Sequence edits in a nanobody against a Streptococcus equi DUF1700 domain-containing protein

The site on this DUF1700 domain-containing protein from Streptococcus equi posed a mixed chemical problem. Its largely helical surface placed acidic side chains, which are costly to bury without polar partners, beside aliphatic and aromatic ones, which favor exclusion of water. All structures and outcomes here came from computational prediction, and binding was never measured.

Target sequence: MTKQDFLDKLKQQINHLPQKDYQEIIDHFTEYFDEAGPDHEQAILKELGNPEDIAKELLKALDLPEKNRRR

Starting nanobody: QVQLVESGGGLVQAGGSLRLACIASGRTSSILIMAWFRQAPGKEREFVAAIFWSTGSAYYGESVKGRFTISRDNAKNTVYLQMNRLKPEDTAVYFCAALVGSPGGGGYGGWYTFWGQGTQVTVSS

Here is the predicted structure of the unmutated complex.
């Protein structure tokens, strides 16, 4: 799994959020990778784990439904 | 690591108001979202409110909309919950939570939720 693959999967799970909140989440994780640099990408991906699980935690923390329940 | 300390709980009569505070310390620069949850005895933990740390965008549970307001003061690393028109049903331990997208302190990654110890709110009829 790559940084871009992680971000793409995360985007798919949260793109129903208001644009400002969606962008804030994506910027947060993008800066996390950028501050660490490419030499640490795989270590970060391993520690973050599954982007779908992170999206579930984000949506739970905002009291929002998960995407893809019916549509 | 992030440490969270809640304060402002107490006993109040129905119809009254309380203001909770949650002070974050440690590696607070990585906080994405601050939230309040509550748990009454014998019940599952319930979402109350959340706020994006940088933008101030706020979300509320259906049972508290119009009565509770979440806010933050980034300079004090503090999130607040203003609770108005309190009802006996609001009686619970209120927990502050922080969603953090990176380890501080030299670690390279991780998604963490940090919890405070909770503050008791009791609303008498």
């Amino acid at each position: 799994m790559t940084k871009q693959d992680f971000l793409d999967k995360l985007k798919q799970q949260i793109n129903h959020l208001p644009q400002k909140d969606y962008q804030e989440i994506i910027d947060h994780f993008t800066e996390y990778f950028d501050e660490a640099g490419p030499d640490h990408e795989q270590a970060i991906l391993k520690e973050l784990g599954n982007p779908e699980d992170i999206a579930k935690e984000l949506l739970k923390a905002l009291d929002l439904p998960e995407k893809n329940r019916r549509r | 690591q992030v440490q969270l300390v809640e304060s402002g709980g107490g006993l109040v009569q129905a119809g009254g108001s309380l203001r909770l505070a949650c002070i974050a310390s440690g590696r607070t620069s990585s906080i994405l979202i601050m939230a309040w949850f509550r748990q009454a005895p014998g019940k599952e933990r319930e979402f109350v409110a959340a706020i994006f740390w940088s933008t101030g965008s706020a979300y509320y549970g259906e049972s508290v909309k119009g009565r509770f307001t979440i806010s933050r003061d980034n300079a004090k690393n503090t999130v607040y919950l203003q609770m108005n028109r309190l009802k006996p049903e609001d009686t619970a331990v209120y927990f502050c939570a922080a969603l953090v997208g990176s380890p501080g302190g030299g670690g390279y990654g991780g998604w963490y939720t940090f919890w405070g110890q909770g503050t008791q709110v009791t609303v008498s009829s």

Residues were numbered sequentially along each chain, not by an antibody scheme. In the starting model, the binder's CDR2 loop faced target Asp21 and Glu24, while CDR3 reached target Phe29, Tyr32, Ile54 and Leu58. Every edit was made in the binder, and each mutant was built from and compared with the best design so far, initially the starting nanobody.

1. In this model, Y59F+L99S+G101L appeared to leave the binder far worse at binding the target. In CDR2, Phe59 kept the packing of Tyr59 but lacked the hydroxyl that had hydrogen-bonded to target Asp21. In CDR3, Ser99 gave up target Leu58 and Ala61, while Leu101 gained target His28, Phe29 and Tyr32. The pose shifted, and the losses presumably outweighed the gain. The edits were discarded.

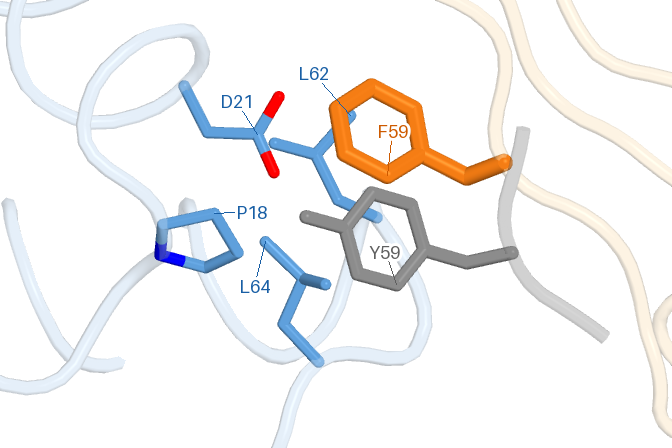
Y59F near target Pro18, Asp21, Leu62 and Leu64, with the old side chain gray, the new one orange and target residues blue. In every panel, a dashed line is a polar contact in that particular model; a bond that most other predictions lack is treated as absent in the text.

2. Looking at G101V+P103G+G106Y, the predicted binding verdict was favorable. In CDR3, Gly101 had only grazed target His28, whereas Val101 packed against target His28, Phe29 and Tyr32, plausibly covering these rings with a compact hydrophobic group. Gly103 lost most of the proline's contact with target Tyr32, and Tyr106 made no stable contact. Binder Ser30 gained a backbone hydrogen bond to target His28. No single edit could be credited, and all three were carried forward.

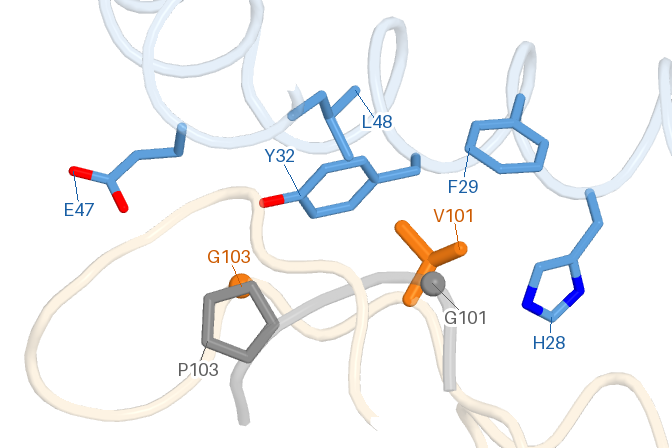
G101V+P103G with target His28, Phe29, Tyr32, Glu47 and Leu48.

3. As far as binding the target went, S54R was predicted to be beneficial. Ser54 in CDR2 had hydrogen-bonded to target Glu24. Arg54 packed against that residue and formed salt bridges with both it and target Glu31. A long, positively charged side chain probably suited this acidic helix face because it could reach carboxylates beyond the range of serine. The edit was kept.

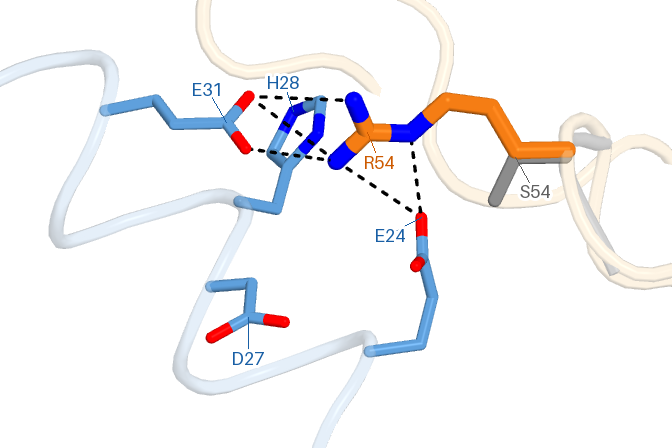
S54R with target Glu24, Asp27, His28 and Glu31.

4. S29N+L32M+R54K appeared to leave the modelled binder far worse at binding. Lys54 in CDR2 still touched target Glu24 but formed neither salt bridge, suggesting that positive charge alone did not replace the arginine's reach and geometry. In CDR1, Met32 lost the leucine's contact with target Glu24, and Asn29 lost a marginal one with target His28. Binder Val101 also left target His28, so several losses may have contributed. The mutant was dropped.

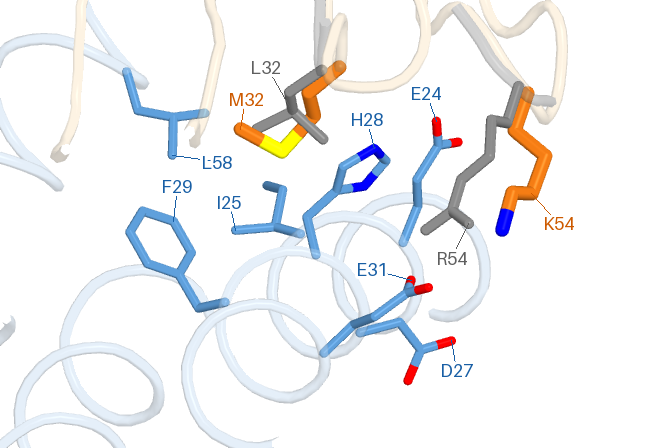
L32M+R54K with target Glu24, Ile25, His28 and Glu31.

5. For F52W+Y59D+Y112L, the computed binding verdict was strongly unfavorable. The complex could not be modelled reliably, leaving only the old contacts as a guide. In CDR2, tryptophan may have crowded the space Phe52 occupied against target Asp21, Glu24, Ile25 and Leu62, and Asp59 would have put a negative charge beside target Asp21. Tyr112 in CDR3 had only brushed target Glu47. None of the edits was retained.

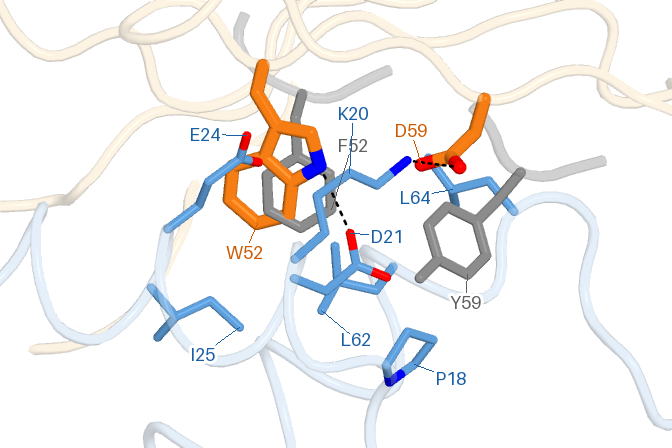
F52W+Y59D with target Asp21, Glu24, Ile25, Leu62 and Leu64.

6. In terms of predicted binding, F52L+G105L+W111G was beneficial. Leu52 in CDR2 kept target Asp21 and Glu24 but released Ile25 and Leu62. In CDR3, Gly111 gave up the tryptophan's packing on target Phe29, Ile54 and Leu58, while Leu105 reached target Ile54. The pose shifted: binder Trp53 and Arg54 gained backbone hydrogen bonds to target Glu24, and binder Thr55 bonded to target Asp21, although the salt bridge to Glu24 was lost. Removing bulk may have let CDR2 settle against the acidic residues. This became the best design so far.

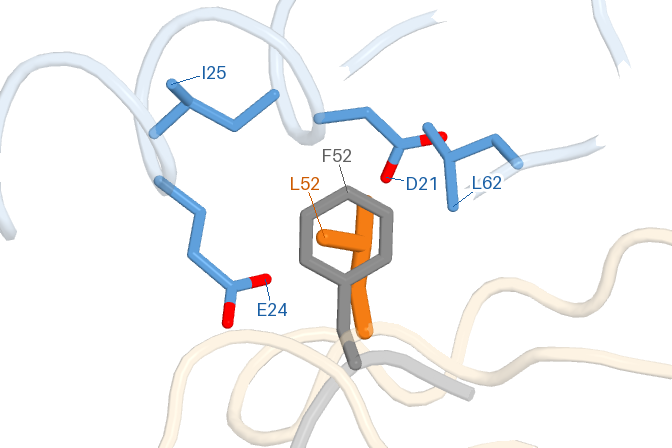
F52L with target Asp21, Glu24, Ile25 and Leu62.

7. In this model, T55S appeared to leave the binder no better or worse at binding. Ser55 in CDR2 preserved the threonine's hydrogen bonds to target Asp21 and Glu24 and its packing on target Lys20, losing only the packing on Glu24. The shared hydroxyl seemed to matter more than the methyl group. Thr55 was retained.

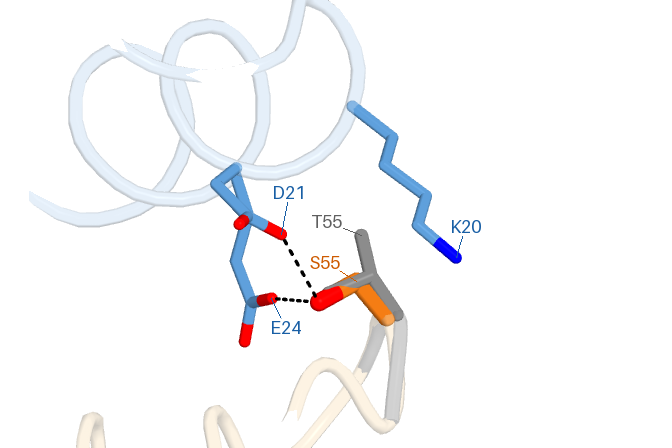
T55S with target Lys20, Asp21 and Glu24.

8. Looking at I31V, the predicted binding verdict was neutral. Both isoleucine and valine at this CDR1 position only skimmed target His28, so the shorter side chain probably removed little from the interface. Neighboring binder Leu32 lost contact with target Glu24 at no evident cost. The edit was not adopted.

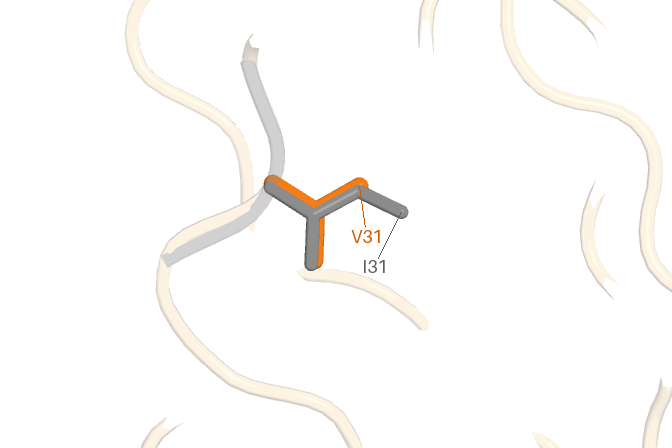
I31V, with no target residue close enough to be drawn.

9. As far as binding the target went, the CDR3 combination L99Y+V101Y+Y112F was predicted to be detrimental. Tyr99 added target Glu57 and Ala61 to the existing Leu58 contact, but Tyr101 exchanged target His28 and Tyr32 for Leu48, keeping only Phe29. Phe112 lacked the hydroxyl that had bonded to the backbone of target Ala61, and binder Ser30 lost its bond to target His28. The larger rings may have fitted less well, though the lost hydrogen bonds could also explain the decline. The edits were discarded.

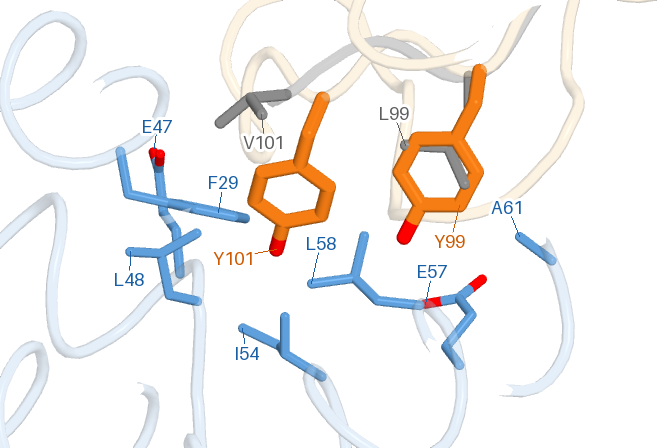
L99Y+V101Y with target Phe29, Leu48, Glu57, Leu58 and Ala61.

10. L105G appeared to leave modelled binding essentially unchanged. Restoring glycine at this CDR3 position removed the contact with target Ile54, which therefore seemed dispensable. This suggested that the gain in mutant 6 owed more to F52L, W111G or both. Leu105 stayed in the design.

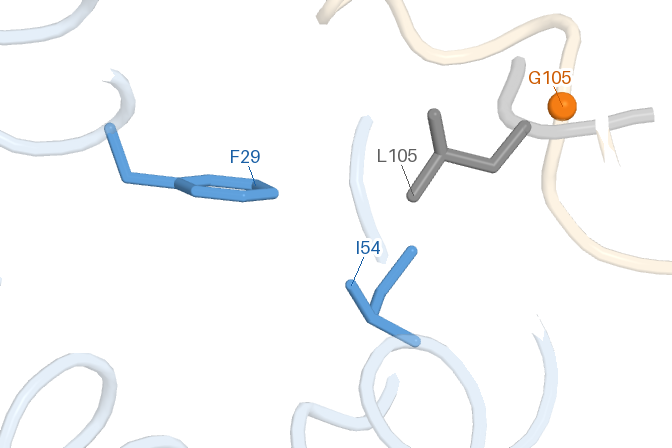
L105G with target Phe29 and Ile54.

11. For L52R+R54N+S102N, the predicted binding verdict was strongly unfavorable, and no dependable pose emerged. In CDR2, Asn54 could not have kept the salt bridge to target Glu31. Arg52 offered a positive charge near target Asp21 and Glu24 but may have been too long for the space leucine had filled. Ser102 in CDR3 had made only glancing contacts. The mutant was set aside.

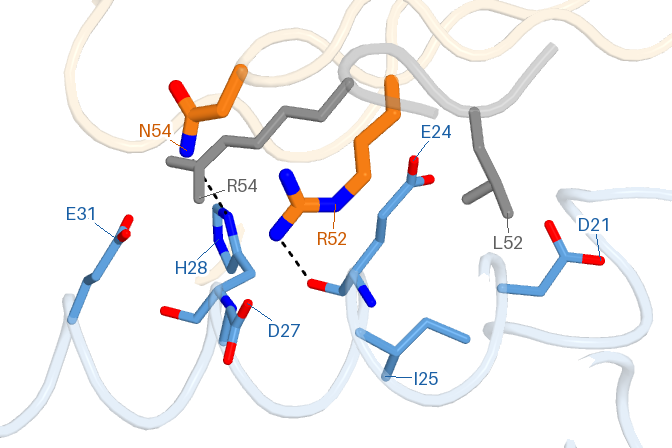
L52R+R54N with target Asp21, Glu24, Ile25 and Glu31.

12. With respect to predicted binding, L105K was neutral. Lys105 lost the leucine's packing on target Ile54 and found no lasting partner, while binder Gly103 gained a backbone hydrogen bond to target Tyr32. Tolerance of both glycine and lysine suggested that this CDR3 position could turn toward solvent at little cost. The edit was not kept.

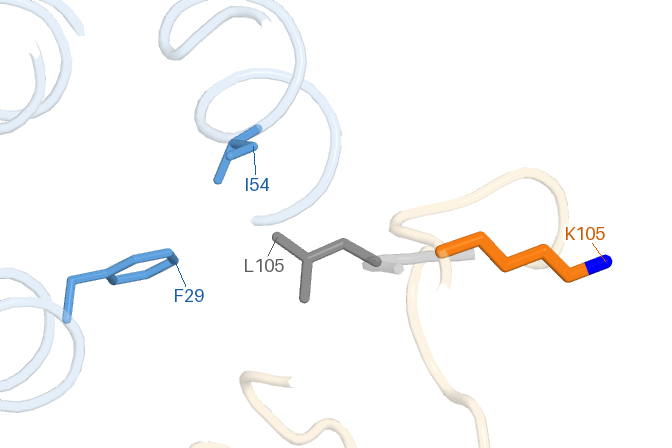
L105K with target Phe29 and Ile54.

13. In this model, Y59G appeared to leave the binder far worse at binding the target. Tyr59 in CDR2 had hydrogen-bonded to target Asp21 and packed on target Leu62 and Leu64, whereas glycine kept just a faint contact with Leu62. Binder Phe47 also lost target Leu62, and a restored salt bridge from binder Arg54 to target Glu24 did not compensate. Tyrosine probably suited this spot by serving an acidic and a hydrophobic neighbor at once, and it was retained.

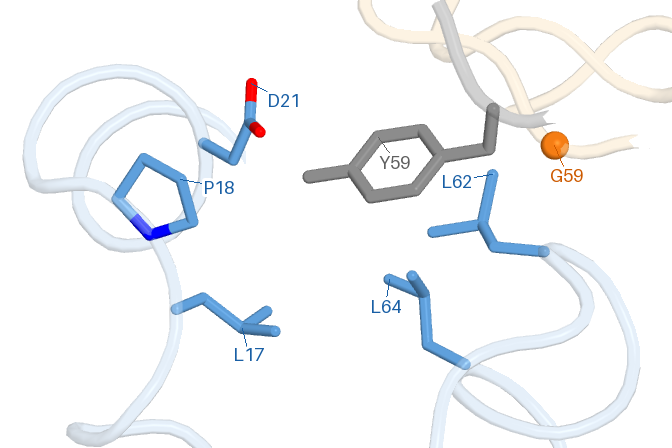
Y59G with target Pro18, Asp21, Leu62 and Leu64.

14. Looking at T55S+V101I+Y108R, the computed binding verdict was neutral. Ser55 again maintained the CDR2 hydrogen bonds to target Asp21 and Glu24. In CDR3, Ile101 covered target His28, Phe29 and Tyr32 as valine had, and neither tyrosine nor arginine at 108 engaged the target consistently. The chemistry at the interface was thus largely conserved, and the best design so far stood.

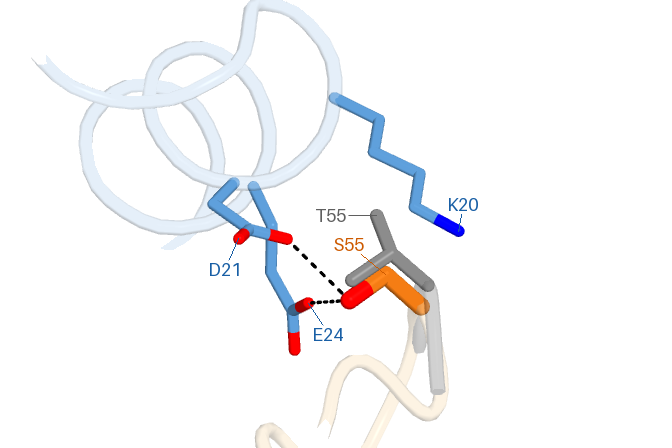
T55S with target Lys20, Asp21 and Glu24.

15. As far as binding the target went, L52K+S57W+G111H was predicted to be highly detrimental. No credible complex was obtained, so the cause remained uncertain. In CDR2, Trp57 replaced a small hydrogen-bond partner of target Asp21 with a bulky ring, and Lys52 replaced the leucine lying against target Asp21 and Glu24. His111 returned bulk to CDR3 near target Glu57. The edits were dropped.

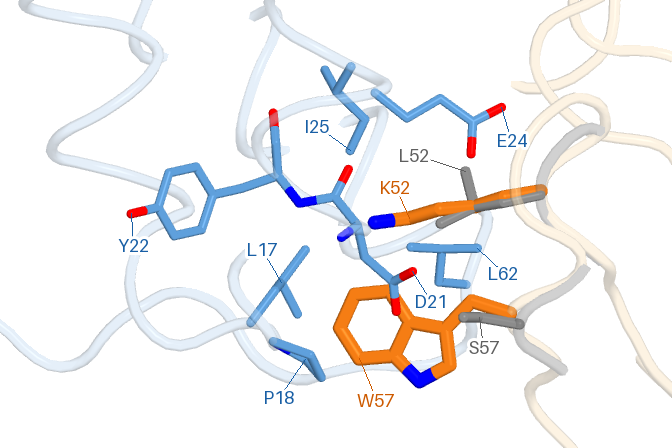
L52K+S57W laid onto the earlier design's pose, with target Asp21, Tyr22, Glu24 and Ile25.

16. G103P appeared to make the modelled binder neither better nor worse at binding. The restored CDR3 proline traded a backbone hydrogen bond to target Glu47 for packing on target Tyr32, apparently an even exchange. This hinted that P103G had not driven the gain in mutant 2, although the pose had since changed. Gly103 was retained.

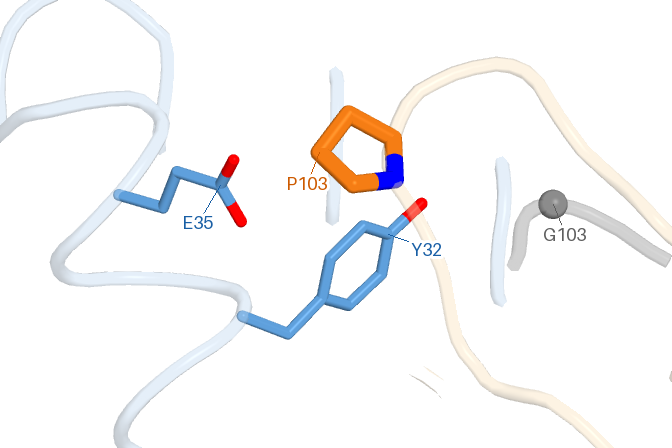
G103P, with the old binder laid onto the new pose, beside target Tyr32 and Glu35.

17. For I31L+L32F+L105M, the predicted binding verdict was unfavorable. In CDR1, Leu31 remained peripheral, while Phe32 gave up target Glu24 and reached target Phe29 and Leu58. Met105 in CDR3 extended to the same pair. However, binder Ser30 lost its bond to target His28, and binder Leu99 lost target Leu58. The added side-chain reach may have displaced existing interactions. The mutant was not carried forward.

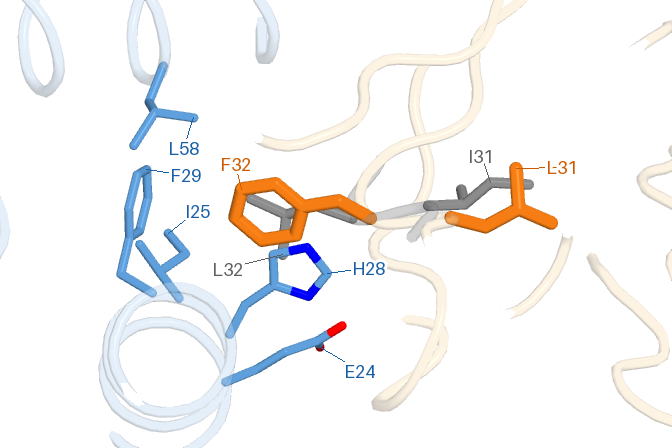
I31L+L32F with target Glu24, Ile25, His28, Phe29 and Leu58.

18. In terms of predicted binding, I33R+Y59W+G109I was highly detrimental, and the binder could not be placed with confidence. Arg33 in CDR1 introduced a charge where isoleucine had packed on target Leu62, and Trp59 in CDR2 lacked the hydroxyl that had engaged target Asp21. Either could have disrupted the interface. Gly109 in CDR3 had made no stable contact, so the effect of Ile109 was unclear. The edits were discarded.

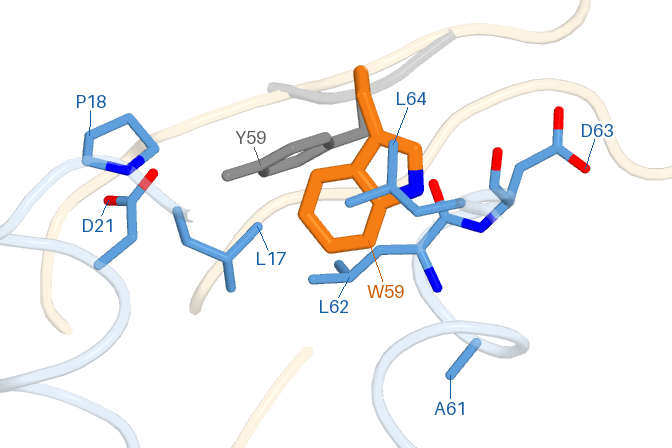
Y59W laid onto the earlier design's pose, with target Asp21, Leu62, Asp63 and Leu64.

The best design overall was mutant 6, which carried F52L+S54R+G101V+P103G+G105L+G106Y+W111G relative to the start. It was predicted to bind far better than the starting nanobody, and its interface was modelled with confidence.

Final sequence: QVQLVESGGGLVQAGGSLRLACIASGRTSSILIMAWFRQAPGKEREFVAAILWRTGSAYYGESVKGRFTISRDNAKNTVYLQMNRLKPEDTAVYFCAALVVSGGLYGYGGGYTFWGQGTQVTVSS

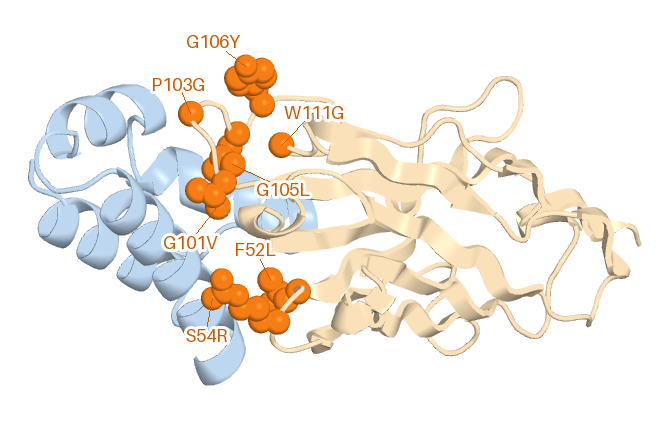
The final complex, with the target pale blue, the binder pale orange and side chains that differ from the start shown as orange spheres.

The predictions favored a binder that met target Asp21, Glu24 and Glu31 with polar groups from CDR2: arginine at 54, threonine or serine at 55, serine at 57 and tyrosine at 59. Single edits supported Arg54 and Tyr59 most directly, and every mutant that replaced either was predicted to bind far worse. Around this polar core, the preferred design used moderately sized hydrophobic side chains. Binder Leu52 lay against target Asp21 and Glu24, valine or isoleucine at 101 covered target His28, Phe29 and Tyr32, and binder Leu32 and Leu99 met target Ile25 and Leu58, respectively. Binder Ile33 and framework Phe47 packed on target Leu62, and binder Tyr112 bonded to the backbone of target Ala61. Binder positions 31, 103 and 105 tolerated the single edits tried.

On the weaker evidence of combined edits, the predictions favored glycine over tryptophan at binder position 111 and argued against larger rings at 32, 52, 57, 99 and 101, or charged side chains at 33, 52 and 59. Extra hydrophobic contact was generally not worth the loss of established hydrogen bonds.